Shaping a nanobody against a head-tail adaptor protein

A surface that mixes nonpolar side chains with charged ones poses a chemical problem: a binder must cover the greasy parts without stripping water from charges it cannot pair. The site on this target, a head-tail adaptor protein, is such a surface, built mostly from strands and loops. All structures here are computed, and every statement about binding is a prediction drawn from a modeled interface, not a measurement.

Target sequence: MATQARTDVFNDGLLAYGSVETKRIKGKAVGKVFSEAGRLYFAFMEARSSDYALAEGDNVSIDLKVKTPYEPGFSKRKPSQVVLEGEQYDVVSLDWDAGKTKLFWYLQKGGE

Starting nanobody: QVQLVESGGGLVQAGGSLRLSCAASGSTFRLYDVGWYRQAPGKQRELVAAITARGRTLYADSVKGRFTISRGNAKNTVYLQMNSLSVEDTAVYYCAAGFFLVLPPGNLWKGFDYWGQGTQVTVSS

The two are predicted to dock like this:
Amino acid sequence: MATQARTDVFNDGLLAYGSVETKRIKGKAVGKVFSEAGRLYFAFMEARSSDYALAEGDNVSIDLKVKTPYEPGFSKRKPSQVVLEGEQYDVVSLDWDAGKTKLFWYLQKGGE
Amino acid sequence: QVQLVESGGGLVQAGGSLRLSCAASGSTFRLYDVGWYRQAPGKQRELVAAITARGRTLYADSVKGRFTISRGNAKNTVYLQMNSLSVEDTAVYYCAAGFFLVLPPGNLWKGFDYWGQGTQVTVSS
């Protein structure tokens, strides 16, 4: 069944995706908070050496690579943040398979 | 879609142990993060322990070393083993499913959508 087949492929857990929003109290910015836009089942993938851009000096590093079901529209406007397993990550890049059945998320642990 | 039922609560003497169970219906529970919460009379509900779908665990400082959260083989059941209980552990214990996020400095943001009805734990001195 379609729902069961998705959880058989994306079987490492649930992630939340979204953005960072400015938290305001009485109109004054007091910090940044995760703003959830949606959730997807995911699975971890092995990061390959080509997934690291460390030698280029652009300070882009990949701490984690995951896959999810494909979501239309993310190729044009990707979420900026992911939460999984209690940790928040920046979405460095988003890619997909030729058949548009899966998204590949390249994640970097957010800065302090 | 997910229904959670806690069991295993009861009356226990201080220094004793209890094992709580959270059983779930639904095939997707195995993919959710699960938290155990407790609420004592007149106090706010607080996170006690959490476990991810893959079995990574998190504990409140007040229970670390005494409580152990785990998942069963099929991941349809989550357990809370509570050792060295004291009267301060008396509360209604709830399991919850969703996801969680740990925020510095020590704040927790949580997206738990499904909650059980709770099981009473009473520790007598």

Numbering runs sequentially along each chain and follows no antibody scheme. Every substitution is in the nanobody, and each design is made from and compared with the template, the best design so far.

The first design is Leu101→Trp, in CDR3, where leucine rests against target Val83, Glu87 and Gln88. Predicted affinity decreases, and leucine stays. The variant cannot be placed reliably on the target, so its contacts are unknown, but the indole may be too bulky for this spot.

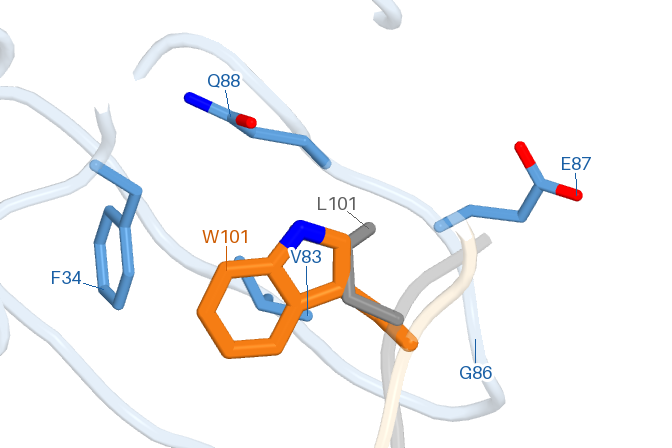
Leu101→Trp near target Val83, Glu87 and Gln88, with the old side chain gray, the new one orange and target residues blue. Throughout, dashed lines are the polar contacts of just the one model drawn; only those that persist from model to model count as bonds in the text.

Gly98→Gln adds a side chain to a CDR3 glycine that only grazes target Leu14 and Arg39. Predicted affinity falls sharply, leaving the template unchanged. No dependable binding geometry emerges. There may be little room here, or the loop may need a backbone shape that glycine adopts most easily.

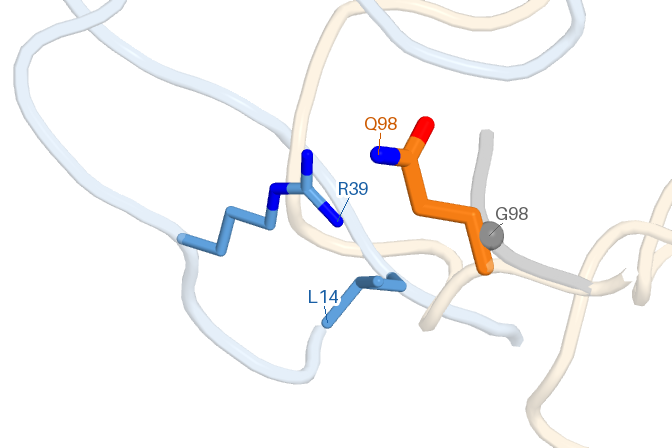
Gly98→Gln overlaid on the template's pose, beside target Leu14 and Arg39.

In CDR2, Arg56→Asn replaces an arginine in light contact with target Glu85. This design is predicted to bind worse and is set aside. Its placement is uncertain, but a positive charge near an acidic target loop could be useful even without close contact.

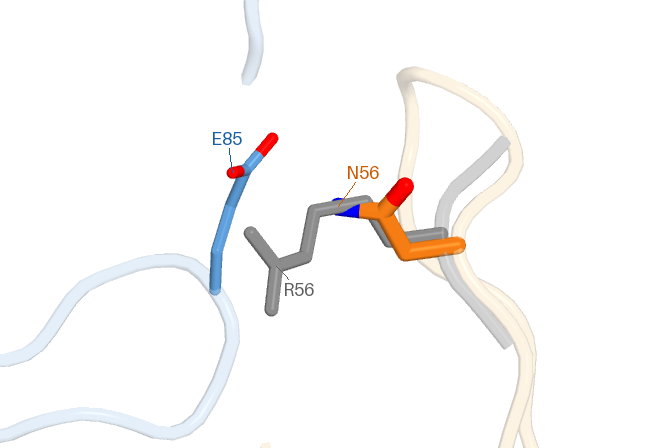
Arg56→Asn beside target Glu85.

Phe100→Glu changes a CDR3 residue that lies against target Gly86 and shares a backbone hydrogen bond with it. The substitution is expected to reduce affinity greatly, so phenylalanine remains. The new contacts cannot be assigned. A carboxylate is plausibly unwelcome near target Glu85 and Glu87, which flank that glycine.

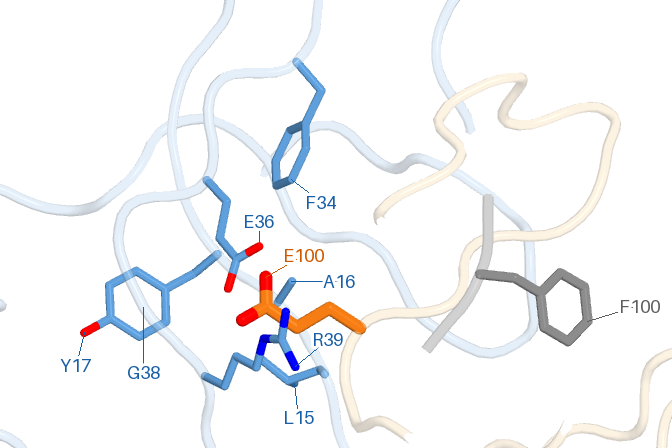
Phe100→Glu overlaid on the template's pose, with target residues including Ala16, Phe34, Glu36 and Arg39.

Next comes Arg54→Ile + Arg56→Gly + Leu101→Gln. Arg54, in CDR2, contacts target Asp12 and Phe44 and forms a salt bridge with target Glu85, which Arg56 brushes. Leu101 covers the patch around target Val83. Predicted affinity decreases steeply, and none of the three is kept. The complex is too uncertain to read. Losing two positive charges and a nonpolar contact could all matter, though their shares cannot be separated.

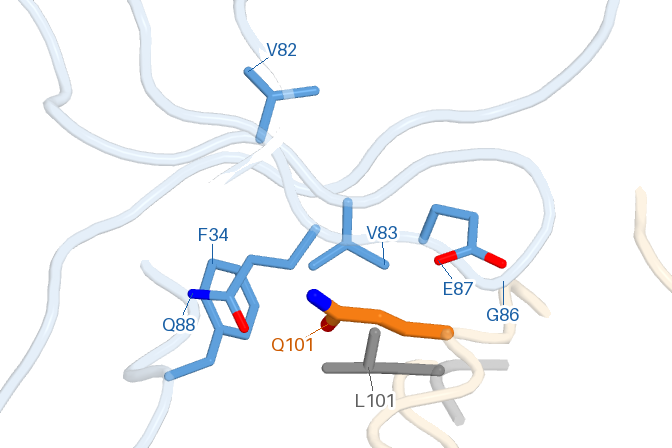
Leu101→Gln overlaid on the template's pose, near target Val83, Glu87 and Gln88.

Gly98→Arg returns to the glycine beside target Leu14 and Arg39. The design is predicted to bind far worse and is dropped. It has no trustworthy placement. Repulsion from target Arg39 is possible, but neutral glutamine also fares badly, so crowding or backbone strain is the more general inference.

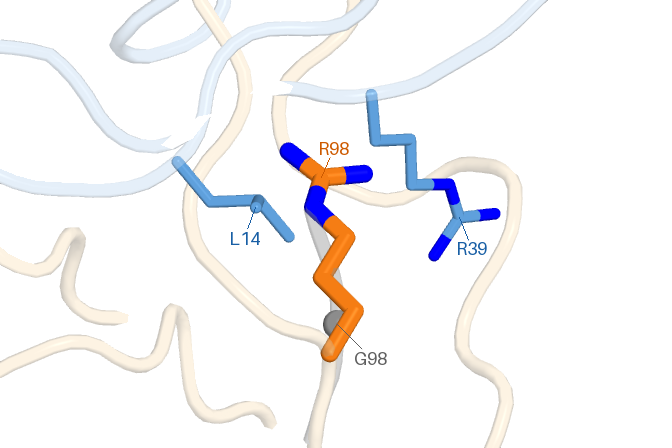
Gly98→Arg overlaid on the template's pose, beside target Leu14 and Arg39.

Gly98→Asp + Phe100→Leu + Trp109→Ala alters that same glycine, the phenylalanine against target Gly86, and a CDR3 tryptophan that leans on target Phe34. Predicted affinity falls a long way, and the template stands. The modeled contacts are unreliable. Losing Gly98 could be enough to explain this, although the other substitutions may contribute.

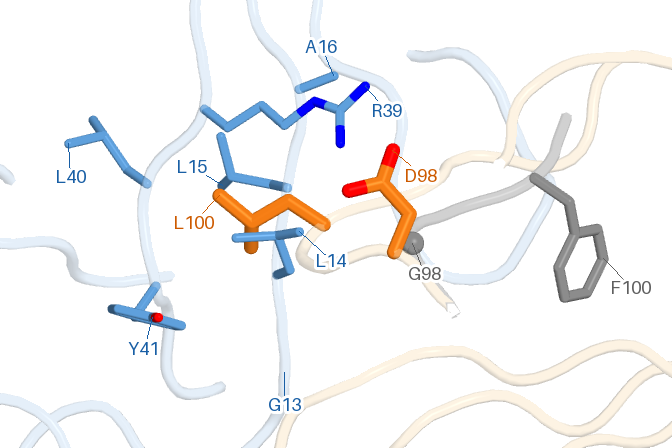
Phe100→Leu and Gly98→Asp overlaid on the template's pose, with target residues including Leu14, Ala16, Arg39 and Tyr41.

Pro105→Ser changes a CDR3 residue with no lasting target contact. Predicted affinity increases, and this design becomes the template. Serine makes no steady contact either, but the interface shifts. Binder Thr52 gains a hydrogen bond to target Glu85, and binder Arg54 a salt bridge to target Asp12. Meanwhile binder Asp33 approaches the like-charged target Glu85, and binder Phe100 loses its backbone hydrogen bond. Removing proline's constraint may let the nanobody settle differently.

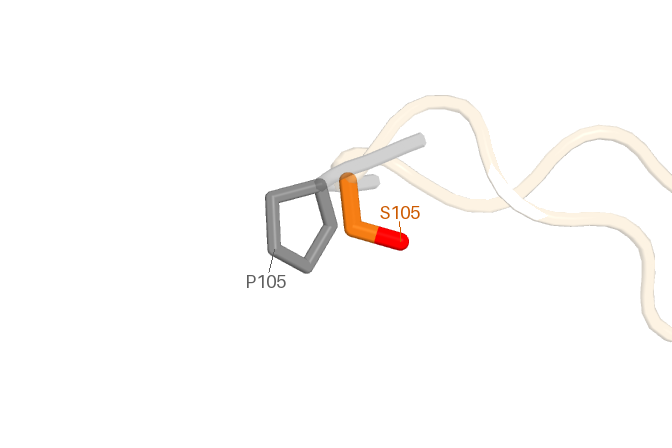
Pro105→Ser, with no target residue close enough to be drawn.

Asp113→Glu lengthens the CDR3 acid that forms a salt bridge with target Arg39. This is predicted to diminish binding, so aspartate is retained. Glutamate keeps the bridge, and binder Tyr32 gains a hydrogen bond to target Tyr41, so the contacts do not explain the loss.

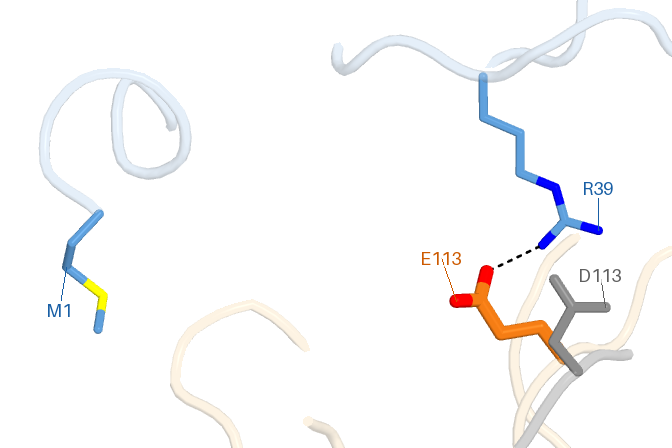
Asp113→Glu with target Met1 and Arg39.

Leu101→Val shortens the side chain lying over target Val83, Glu87 and Gln88. Predicted affinity falls sharply, and leucine again stays. No reliable arrangement is found. Taken with the tryptophan result, this suggests that being nonpolar is insufficient here and that leucine's reach and shape matter.

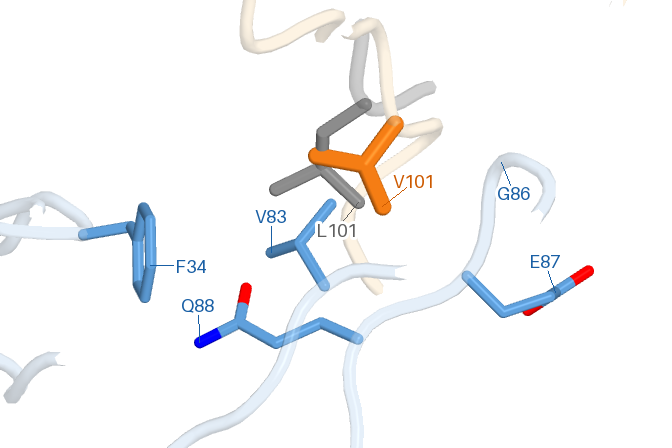
Leu101→Val near target Val83, Glu87 and Gln88.

Gly111→Leu replaces a CDR3 glycine whose backbone hydrogen-bonds to target Arg39. The variant is predicted to bind much worse and is discarded. Its contacts remain unresolved. Although leucine offers the same backbone groups, its bulk may keep the loop from presenting them to the arginine.

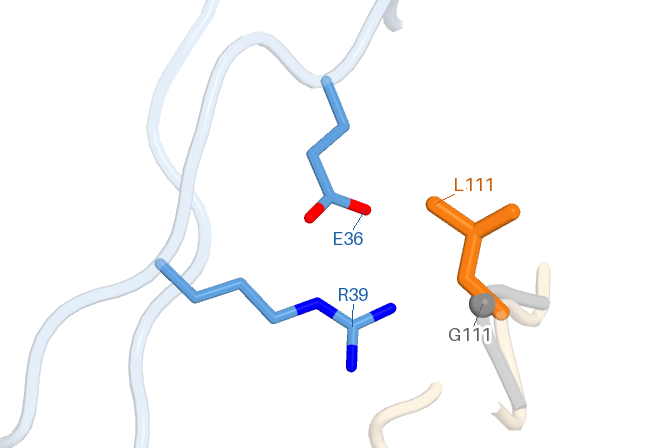
Gly111→Leu with target Glu36 and Arg39.

In CDR1, Tyr32→Asn exchanges a ring resting on target Leu14 for a small amide. Predicted affinity rises, and Asn32 joins the template. It only skims target Leu14 and Tyr41. Binder Arg54 switches its salt bridge from target Asp12 to Glu85, while that glutamate loses both its hydrogen bond with binder Thr52 and its closeness to binder Asp33. Reduced repulsion may help, but these mixed changes give no clear explanation.

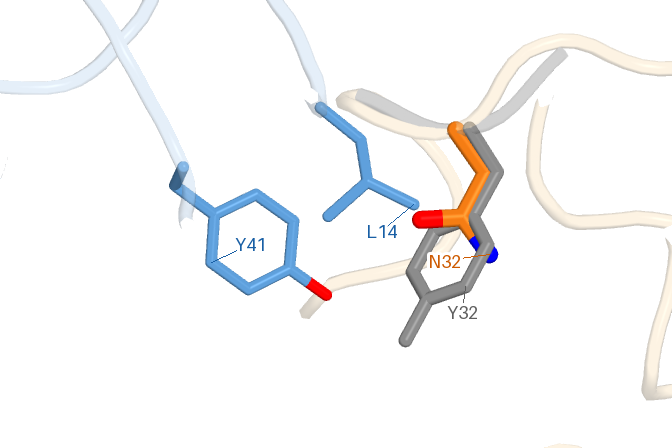
Tyr32→Asn beside target Leu14 and Tyr41.

Pro104→Tyr replaces another CDR3 proline that has no persistent partner on the target. Predicted affinity decreases, so the proline is kept. Tyrosine lies against the target's terminal Glu112 and hydrogen-bonds to it. Contact with a possibly mobile chain end may be worth less than the loop shape that proline supports.

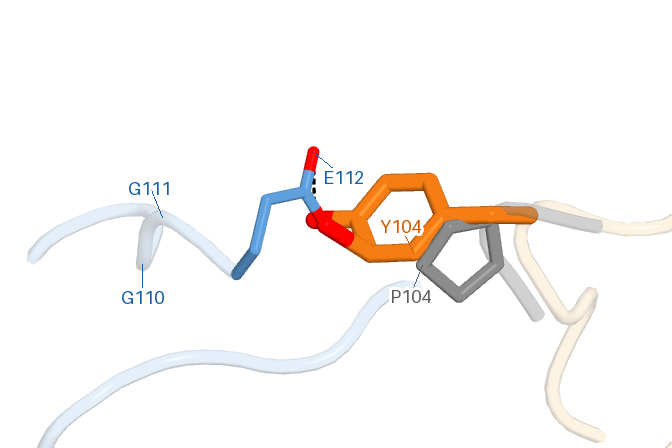
Pro104→Tyr with target Gly110, Gly111 and Glu112.

Phe99→Ser removes a CDR3 ring nestled among target Ala16, Phe34, Glu36, Arg39 and Val83. It is expected to reduce affinity substantially and is not adopted. Serine makes only faint contact with target Leu14, Ala16 and Arg39. Elsewhere, binder Trp109 meets target Glu36, and binder Arg54 loses its packing against target Asp12. The likely cost is the space the ring leaves unfilled.

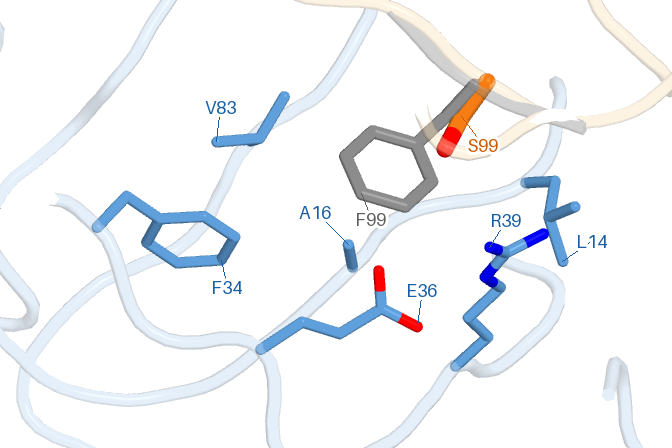
Phe99→Ser among target Leu14, Ala16, Phe34, Glu36, Arg39 and Val83.

Gly98→Asp + Phe99→Pro + Gly111→Ala changes that ring together with both binder glycines that contact target Arg39. This design is predicted to bind far worse, and the template holds. It cannot be positioned with confidence. Each position is sensitive when changed alone, so lost packing and a distorted loop are both plausible.

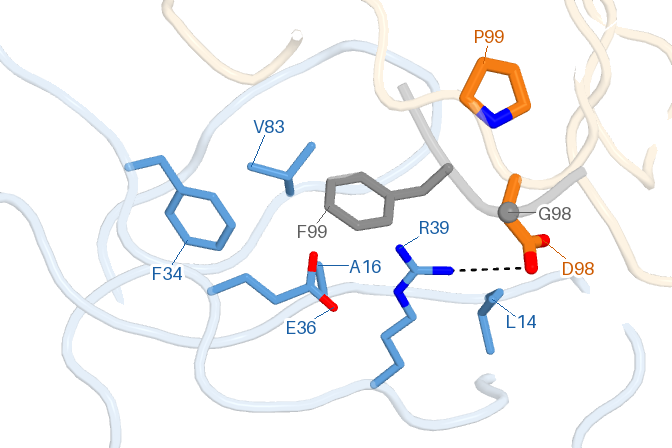
Phe99→Pro and Gly98→Asp with target residues including Leu14, Phe34, Glu36 and Arg39.

Phe99→Tyr adds a hydroxyl to the ring that sits among target Ala16, Phe34, Glu36, Arg39 and Val83. The substitution is predicted to boost binding and is carried forward. Tyrosine preserves those contacts and adds a hydrogen bond to target Glu36. That pairing probably outweighs what binder Arg56 loses: a hydrogen bond to the backbone of target Glu85 and a salt bridge with target Glu87.

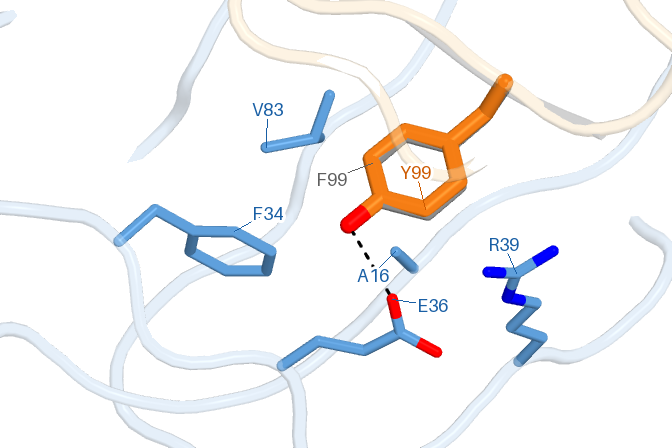
Phe99→Tyr among target Ala16, Phe34, Glu36, Arg39 and Val83.

In Thr57→Ala + Phe100→Val + Lys110→Gly, only the phenylalanine has a steady partner, target Gly86; Thr57 in CDR2 and Lys110 in CDR3 have none. Predicted affinity increases, and all three enter the template. Val100 lightly touches target Val83 and Gly86, while the other two still make no lasting contact. The backbones of binder Ala53 and Arg54 now hydrogen-bond to target Glu85, and Arg54 bridges to target Asp12, although binder Arg56 loses a salt bridge with target Glu85. CDR2 may be better seated, but no single substitution can take the credit.

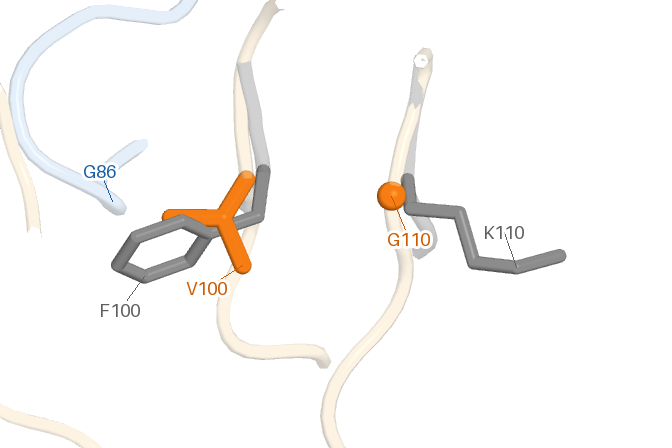
Phe100→Val and Lys110→Gly with target Gly86.

Thr52→Gln lengthens a CDR2 residue that sits against target Glu85 and hydrogen-bonds to it. Predicted affinity falls steeply, so threonine stays. Glutamine still touches that glutamate but bonds to its backbone. Binder Ala53 loses its hydrogen bond, and binder Arg54 moves its salt bridge from target Asp12 to Glu85. The longer side chain probably upsets this network, even though binder Asp33 is no longer close to target Glu85 and binder Pro104 gains contact with target Glu112.

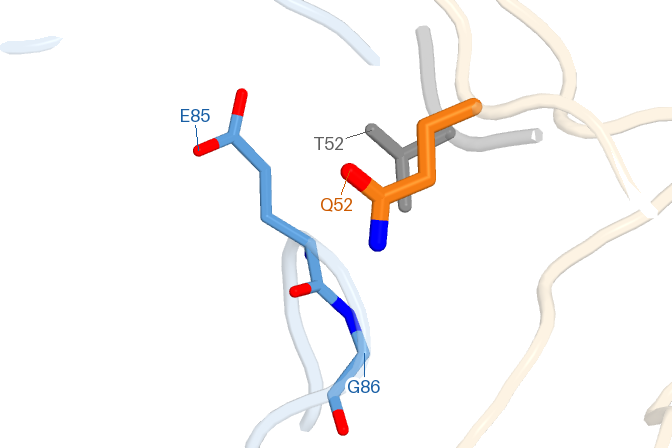
Thr52→Gln beside target Glu85 and Gly86.

The best design overall carries Tyr32→Asn + Thr57→Ala + Phe99→Tyr + Phe100→Val + Pro105→Ser + Lys110→Gly. It is predicted to bind far better than the starting nanobody, and its interface is modeled with confidence.

Final sequence: QVQLVESGGGLVQAGGSLRLSCAASGSTFRLNDVGWYRQAPGKQRELVAAITARGRALYADSVKGRFTISRGNAKNTVYLQMNSLSVEDTAVYYCAAGYVLVLPSGNLWGGFDYWGQGTQVTVSS

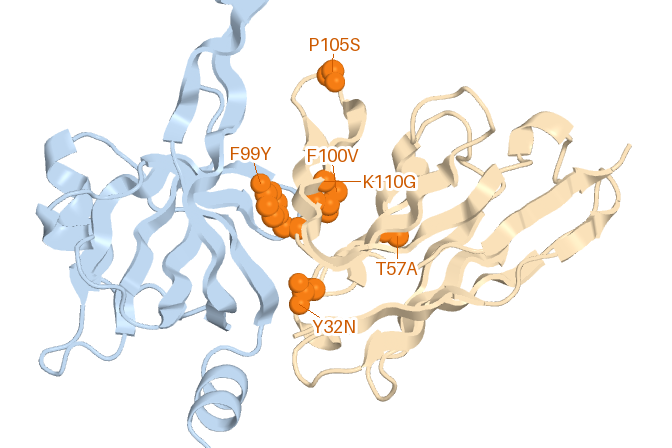
The whole final complex, with the target pale blue, the binder pale orange and side chains that differ from the start as orange spheres.

Against this target, the predictions favor a CDR3 with closely fitted side chains. Binder position 99 suits an aromatic ring, best a tyrosine that can hydrogen-bond to target Glu36, and position 101 suits leucine over target Val83. Glycine is favored at binder positions 98 and 111, and aspartate at 113, all near target Arg39. The backbone of binder Val102 pairs with that of target Gly86.

In CDR2, they favor a compact threonine at 52 to engage target Glu85, with arginines at 54 and 56 to meet target Asp12 and Glu87. In CDR1, asparagine is preferred to tyrosine at 32, and in the final model it joins binder Thr28 in hydrogen-bonding to target Tyr41. Binder Leu31 lies against target Thr7, Asn11, Gly13 and Tyr41 and pairs its backbone with target Leu14, though neither position 28 nor 31 is varied here.

The predictions argue against adding side chains at binder positions 98 or 111, removing the ring at 99, placing an acid at 100, resizing 101, or lengthening 52 or 113. Residues outside the interface need judging individually, since serine is favored over proline at 105, while proline is favored over tyrosine at 104.